Nanobody variants against a bacterial response regulator receiver protein

The starting design is a 121-residue nanobody that lies against a largely helical surface of a bacterial response regulator receiver protein, using its framework as well as all three CDR loops. The structures and binding outcomes described here are computed predictions, with nothing measured at the bench.

Target sequence: MEVMPKQILIVDDSEMTRRLISTAVRTLGDIEYEEAKDGFEAIQKLATKAFDLLFVDINMPNINGLELIDYCKQSEQYYKIPIVIISTEDSLKDQAKGLELGAAEFLLKPIQLNRLIDVIKTTFGK

Starting design: QVQLQESGGGLVQAGGSLRLSCTTSGFTSDNYIMSWFRQAPGEEREFVGAISEVLGRIDYADSVKGRFTISRDNAKNTFYLQMNSLKTEDTAVYYCARLPLRPSGSNPNVWGQGTQVTVSS

Co-folded model of the target and the binder:
Amino acid sequence: MEVMPKQILIVDDSEMTRRLISTAVRTLGDIEYEEAKDGFEAIQKLATKAFDLLFVDINMPNINGLELIDYCKQSEQYYKIPIVIISTEDSLKDQAKGLELGAAEFLLKPIQLNRLIDVIKTTFGK
Amino acid sequence: QVQLQESGGGLVQAGGSLRLSCTTSGFTSDNYIMSWFRQAPGEEREFVGAISEVLGRIDYADSVKGRFTISRDNAKNTFYLQMNSLKTEDTAVYYCARLPLRPSGSNPNVWGQGTQVTVSS
């Protein structure tokens, strides 16, 4: 029996944030990841393969992060994928909306690398 | 049930051109992204390009940018992929897809059956 690597999709328009998250992924090993710069790219990536975890930034143009979470959580194909929101905003409105849409975790920037590693480990039961 | 049909695939020499068509049965796609994907033998399906009129956006994969062009003819419910300067690496089954832009209940992705493109050296 062969265990397939977990697949993470990182959705954020900031290269620095995507690099921070991908560094956390690489530190853990045996996890594959894809990147998307916004919700439009994310929808295309979601159509190509199954993902086990999404990191989604709220502050994106086009299809923003809250819209992408709603998209996934109302889809019979994607609703089970845990979603971690990453945001530069700390308002109660954004936190409440993200949780209402079904996000598993809400993290504010600046995010520490060890926190990202912990979130990934907890999500994958490691 | 919405159905997509691809056509225009075939055998072509490297450097040549092909035009793929994707016809949707009686539906305008204002609330959808119309996308092209491809899958080579032994590979995962990969994104080629997509268009959304609602978002005013056309995107291409880096590997095809500058060589492939997406267009639509809404009067004919037809979505095109013009492929120029073809390379052997472009050999794949090409799929068109309708991806929901706004989920409402059960709103699945819709895929065509695929059309083979073979680029010979």

Numbering runs sequentially along each chain and follows no antibody scheme. Target Phe40 is surrounded by binder Ile33 from CDR1 and Ala50, Leu55, Arg57 and Asp59 from CDR2. Further along that helix, target Gln44 hydrogen-bonds to binder Ser35 and rests against framework Phe47, while framework Phe37 and Trp111 cover target Ala47. Salt bridges join binder Arg57 to target Asp38 and binder Glu44 to target Lys49. In CDR3, Pro100 and Pro103 lean on target Tyr71, and binder Asn109 hydrogen-bonds to target Tyr78. This is our first working design, which gives way only to a variant predicted to bind better.

Trial 1. With L55I, D59K and N109W, predicted binding weakens sharply. Binder Asp59 sits near target Glu41, so lysine looks like a sensible charge reversal. But isoleucine also reshapes the side chain lying on target Phe40 and Ile63, and tryptophan replaces the small amide bonded to target Tyr78. The variant cannot be placed reliably, so the loss cannot be traced to one contact.

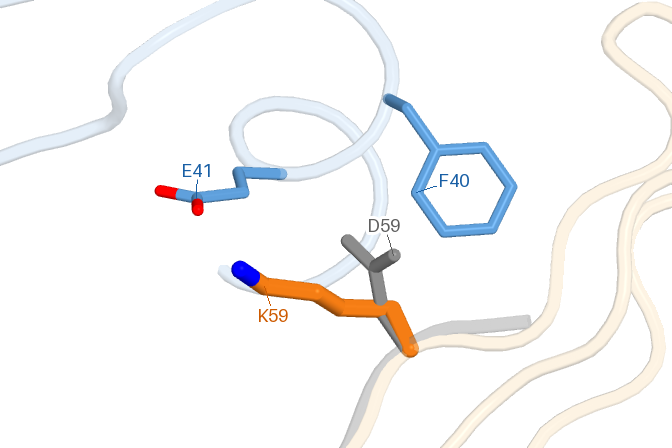
D59K laid onto the working design's pose near target Phe40 and Glu41, with the old side chain gray, the new one orange and target residues blue. The close-ups each come from a single predicted structure, whose polar contacts are dashed; the discussion ignores those that don't recur across predictions.

Trial 2. Against the working design, the combination of A50V, P103V and S104Y likely loses on binding, by a wide margin. Binder Ala50 lies against target Phe40, where valine may be too bulky. In CDR3, the proline ring on target Tyr71 is gone, and a large aromatic replaces a serine that only grazed target Gln74. Any of these could contribute, and no dependable bound structure emerges.

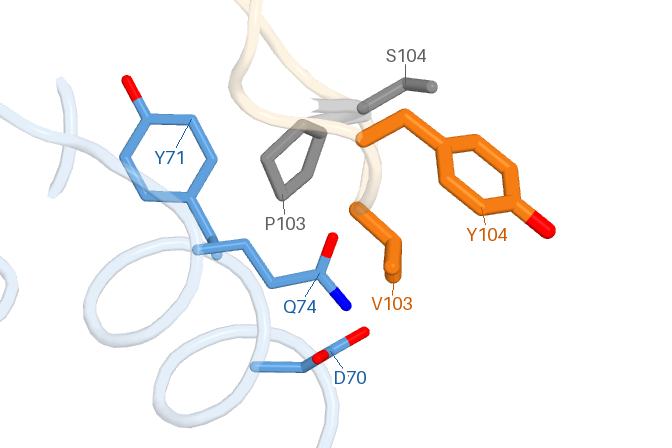
P103V and S104Y superimposed on the working design's pose, with target Asp70, Tyr71 and Gln74.

Trial 3. The bottom line on A50R and P103T is much poorer predicted binding. Arginine puts a long, charged chain where a methyl group met target Phe40, and threonine gives up the backbone restraint of the proline beside target Tyr71. Crowding and a looser CDR3 are both plausible, although the variant's position is too uncertain to show either.

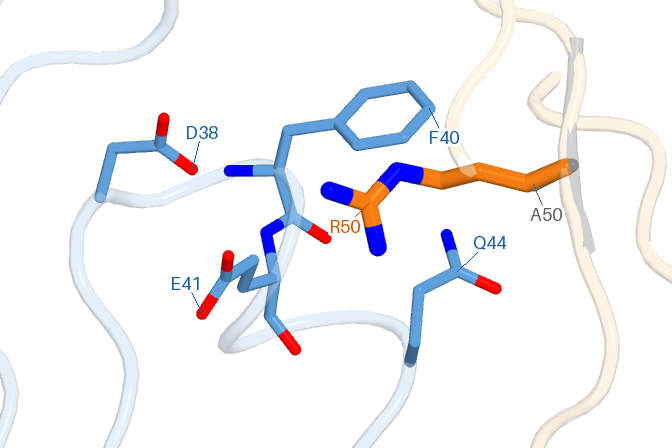
A50R laid onto the working design's pose among target Asp38, Phe40, Glu41 and Gln44.

Trial 4. The variant with D30N, L101I and P103R is predicted to bind far less strongly than the working design. Binder Asp30 has no consistent partner on the target, so suspicion falls more naturally on CDR3, where Leu101 meets target Ile63 and Pro103 meets target Tyr71. Moving the leucine's branch point and removing the proline could reshape that loop, but the new contacts are unresolved.

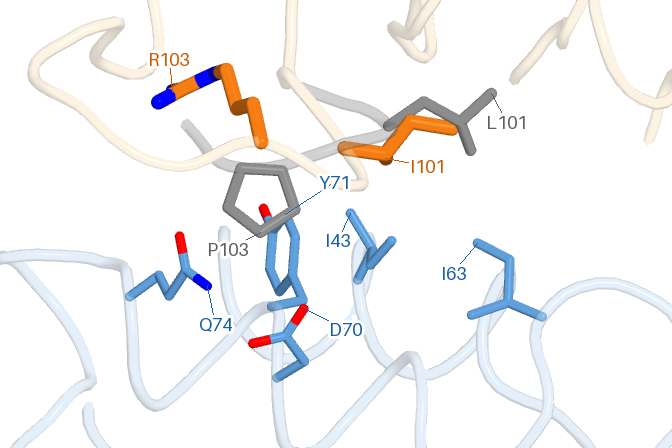
P103R and L101I overlaid on the working design's pose, with target Ile43, Ile63, Asp70, Tyr71 and Gln74.

Trial 5. Carrying I33L, P108G and N109H, the binder is expected to be severely impaired relative to the working design. Binder Ile33 touches both Phe40 and Ile43 of the target, and leucine offers the same volume in a different shape. Glycine may slacken CDR3, while histidine alters the group bonded to target Tyr78. The model finds no convincing fit.

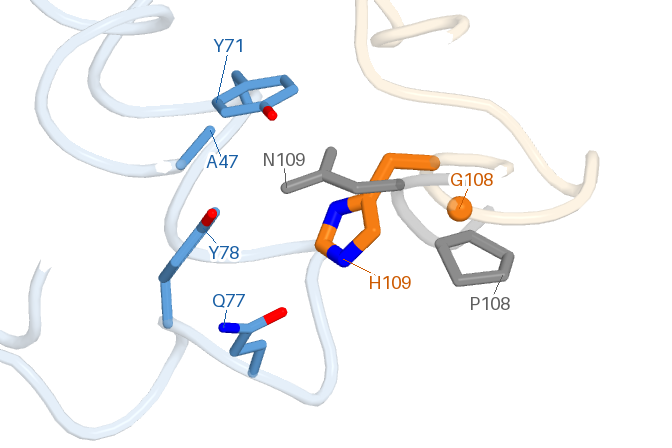
N109H and P108G, with target Ala47, Tyr71, Gln77 and Tyr78.

Trial 6. The complex formed with S35K, D59R and N109Q is likely much looser than with the working design. All three side chains grow longer. Binder Ser35 already reaches target Gln44 with its short hydroxyl, so lysine may have too little room there. Arginine could in principle pair with target Glu41, and glutamine could still reach target Tyr78, but there is no trustworthy geometry in which to check.

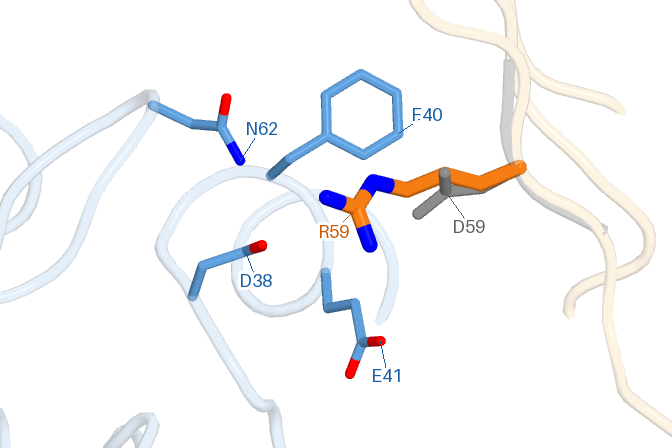
D59R set onto the working design's pose beside target Asp38, Phe40, Glu41 and Asn62.

Trial 7. With I33L and G105D, computed binding falls steeply. I33L has now appeared in two large losses, which suggests that target Phe40 and Ile43 prefer the shape of isoleucine. It is not isolated, though, since aspartate also adds charge and restricts the backbone where binder Gly105 brushed target Gln74. How the variant would sit remains unclear.

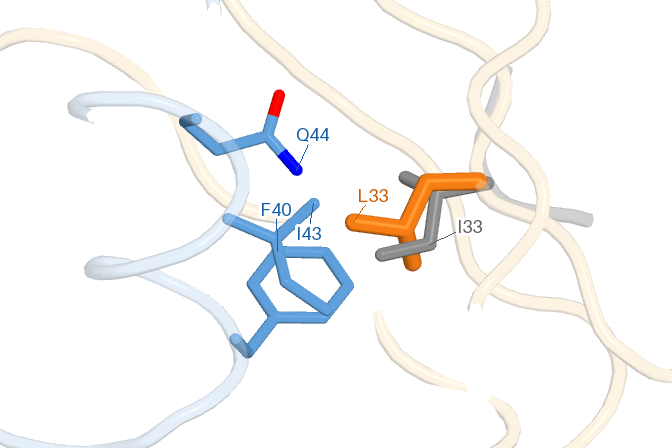
I33L superimposed on the working design's pose against target Phe40, Ile43 and Gln44.

Trial 8. Against the working design, the set S52W, L99I and S106R likely ties on binding. Binder Ser52 hardly reached target Phe40, whereas tryptophan spreads across target Phe40, Asn62 and Ile63. Binder Ile99 keeps target Ile43 and trades target Ala47 for Tyr71, and binder Arg106 finds no lasting partner. Meanwhile binder Leu55 loses its hold on target Phe40 and Ile63, and the hydrogen bond to target Tyr78 disappears. Gains and losses seem to cancel, and the mutations are not kept.

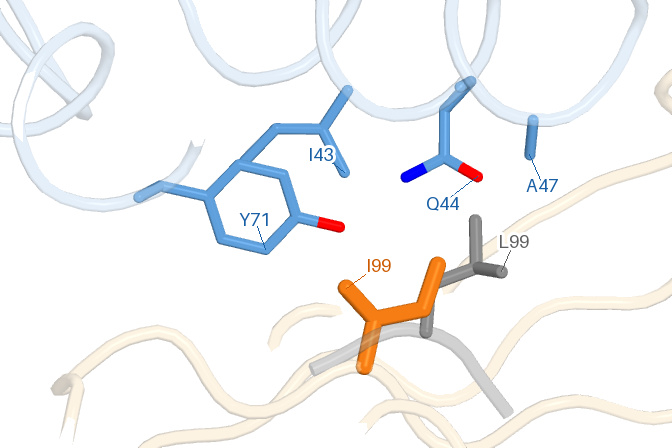
L99I, with target Ile43, Gln44, Ala47 and Tyr71.

Trial 9. For D59T and S104G, the bottom line is poorer predicted binding, though the drop is smaller than the earlier ones. Threonine removes the negative charge near target Glu41 but also changes the surface offered to target Phe40. Glycine may make CDR3 more mobile near target Gln74. The binder's placement becomes uncertain, and any relief of repulsion is apparently not enough to compensate.

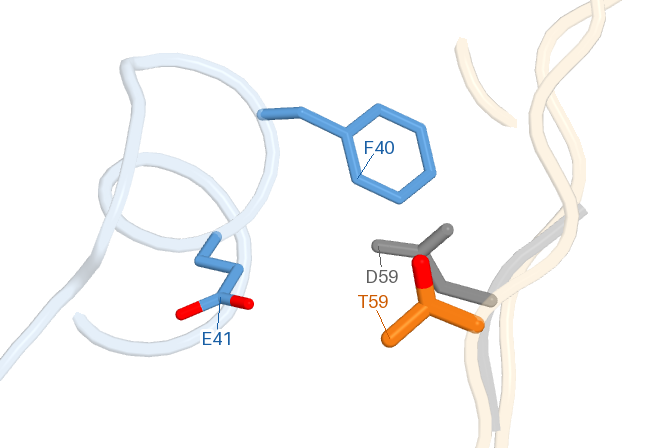
D59T beside target Phe40 and Glu41.

Trial 10. The variant with D59W, L101I and P103F is modelled as binding far less strongly than the working design. Large aromatics replace compact residues next to target Phe40 and Tyr71, and the leucine on target Ile63 changes shape. Rings can stack well, but only given space and the right angle. These sites may offer neither, and no credible complex results.

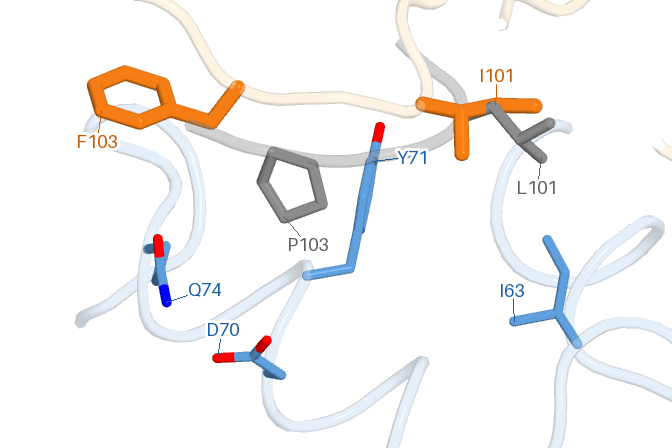
P103F and L101I laid onto the working design's pose, with target Ile63, Asp70, Tyr71 and Gln74.

Trial 11. Carrying S35H and R57Y, the nanobody is predicted to bind much more weakly than the working design. Binder Arg57 does two jobs, lying against target Phe40 and pairing with target Asp38. Tyrosine might manage the first but cannot form the salt bridge. Histidine may also crowd target Gln44. Both readings rest on the old contacts, because the new ones cannot be assigned.

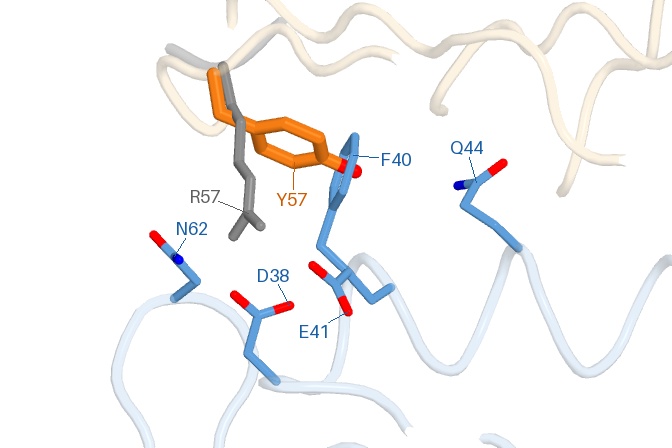
R57Y overlaid on the working design's pose, with target Asp38, Phe40, Glu41, Gln44 and Asn62.

Trial 12. The complex bearing I33K and S106K is likely far looser than that of the working design. Binder Ser106 makes no regular contact, and arginine there was compatible with a tie in trial 8. The likelier cause is therefore binder Lys33, which would bring a charge against the hydrophobic Phe40 and Ile43 of the target, though no reliable structure confirms this.

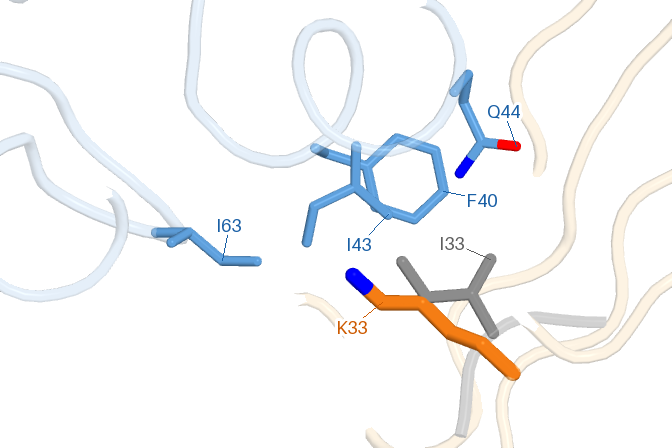
I33K set onto the working design's pose near target Phe40, Ile43, Gln44 and Ile63.

Trial 13. With N31D and G56N, predicted binding improves greatly. Neither binder position touches the target consistently, before or after, so the contacts do not explain the gain. One lies near binder Ile33 and the other between binder Leu55 and Arg57, which makes an effect on loop conformation conceivable. Both mutations are carried into the new working design.

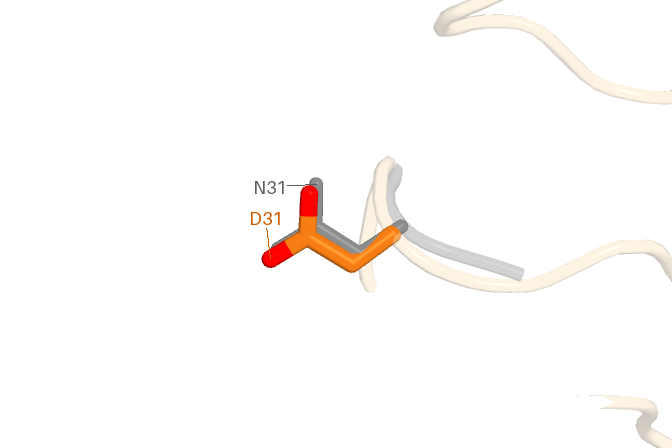
N31D, with no target residue close enough to be drawn.

Trial 14. Against this new working design, the set G105P, P108E and N109A likely wins on binding. The contacts alone would suggest otherwise. Binder Ala109 gives up the hydrogen bond to target Tyr78, binder Glu108 sits near the like-charged target Glu76, and binder Leu99 comes away from target Ile43. Binder Pro105 only skims target Glu76, where glycine skimmed both that residue and target Gln74. Perhaps moving the proline favors a better CDR3 shape, but no mutation can be credited individually. All three join the working design.

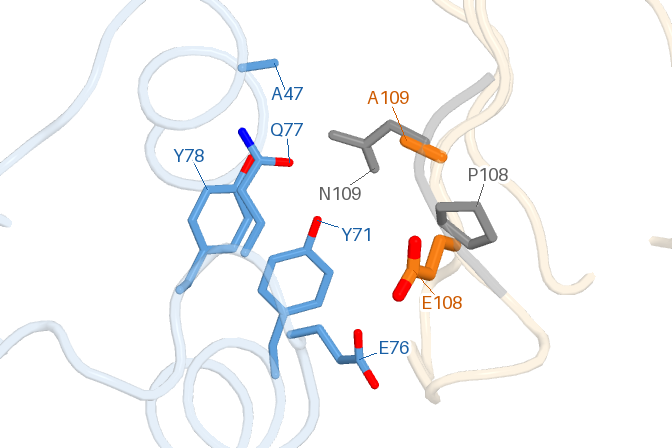
N109A and P108E, with target Ala47, Tyr71, Glu76, Gln77 and Tyr78.

Trial 15. The bottom line on D59V, P100I and P105K is a large loss of predicted binding. Valine removes the charge beside target Glu41 and puts a branched side chain against target Phe40. Binder Pro100 and Pro105 make only glancing contact with target Tyr71 and Glu76, respectively, but they may hold CDR3 in shape. The variant has no well-defined position on the target and is dropped.

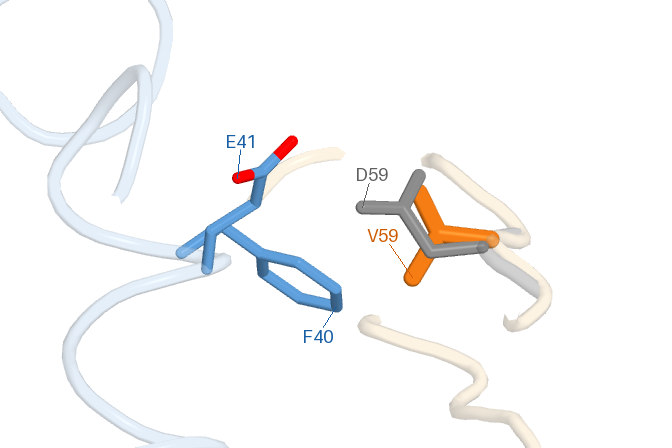
D59V superimposed on the working design's pose beside target Phe40 and Glu41.

The best design overall comes from trial 14 and carries N31D, G56N, G105P, P108E and N109A. It is predicted to bind far better than the start, with moderate confidence in the modelled interface.

Final design: QVQLQESGGGLVQAGGSLRLSCTTSGFTSDDYIMSWFRQAPGEEREFVGAISEVLNRIDYADSVKGRFTISRDNAKNTFYLQMNSLKTEDTAVYYCARLPLRPSPSNEAVWGQGTQVTVSS

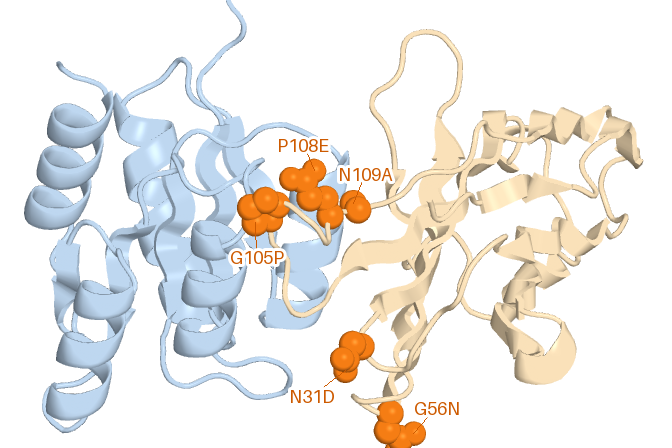
The whole final complex, with the target pale blue, the binder pale orange and the side chains that differ from the start as orange spheres.

Against this target, the predictions favor a close fit around target Phe40. On the binder, that means a branched hydrophobic Ile33, a small Ala50, a Leu55 that also reaches target Ile63, and a positive Arg57 paired with target Asp38. Binder Ser52 joins this cluster, and a variant with tryptophan there showed no net gain. Further along the helix, the favored arrangement has the small, polar binder Ser35 at target Gln44, the framework aromatics Phe37, Phe47 and Trp111 across target Gln44, Ala47 and Thr48, and the acidic binder Glu44 opposite target Lys49. In CDR3, Pro103 provides the main contact, against target Tyr71, Gln74 and Ser75, while the hydrogen bond to target Tyr78 appears dispensable.

The predictions argue against enlarging binder Ser35 or Ala50 and against replacing binder Ile33, Arg57 or Pro103. They also favor keeping binder Asp59 despite its closeness to target Glu41, since every variant that changed it fared worse. Those mutations all came with others, so each warning is provisional. The favored variants leave this core intact and differ at loop positions around its edge.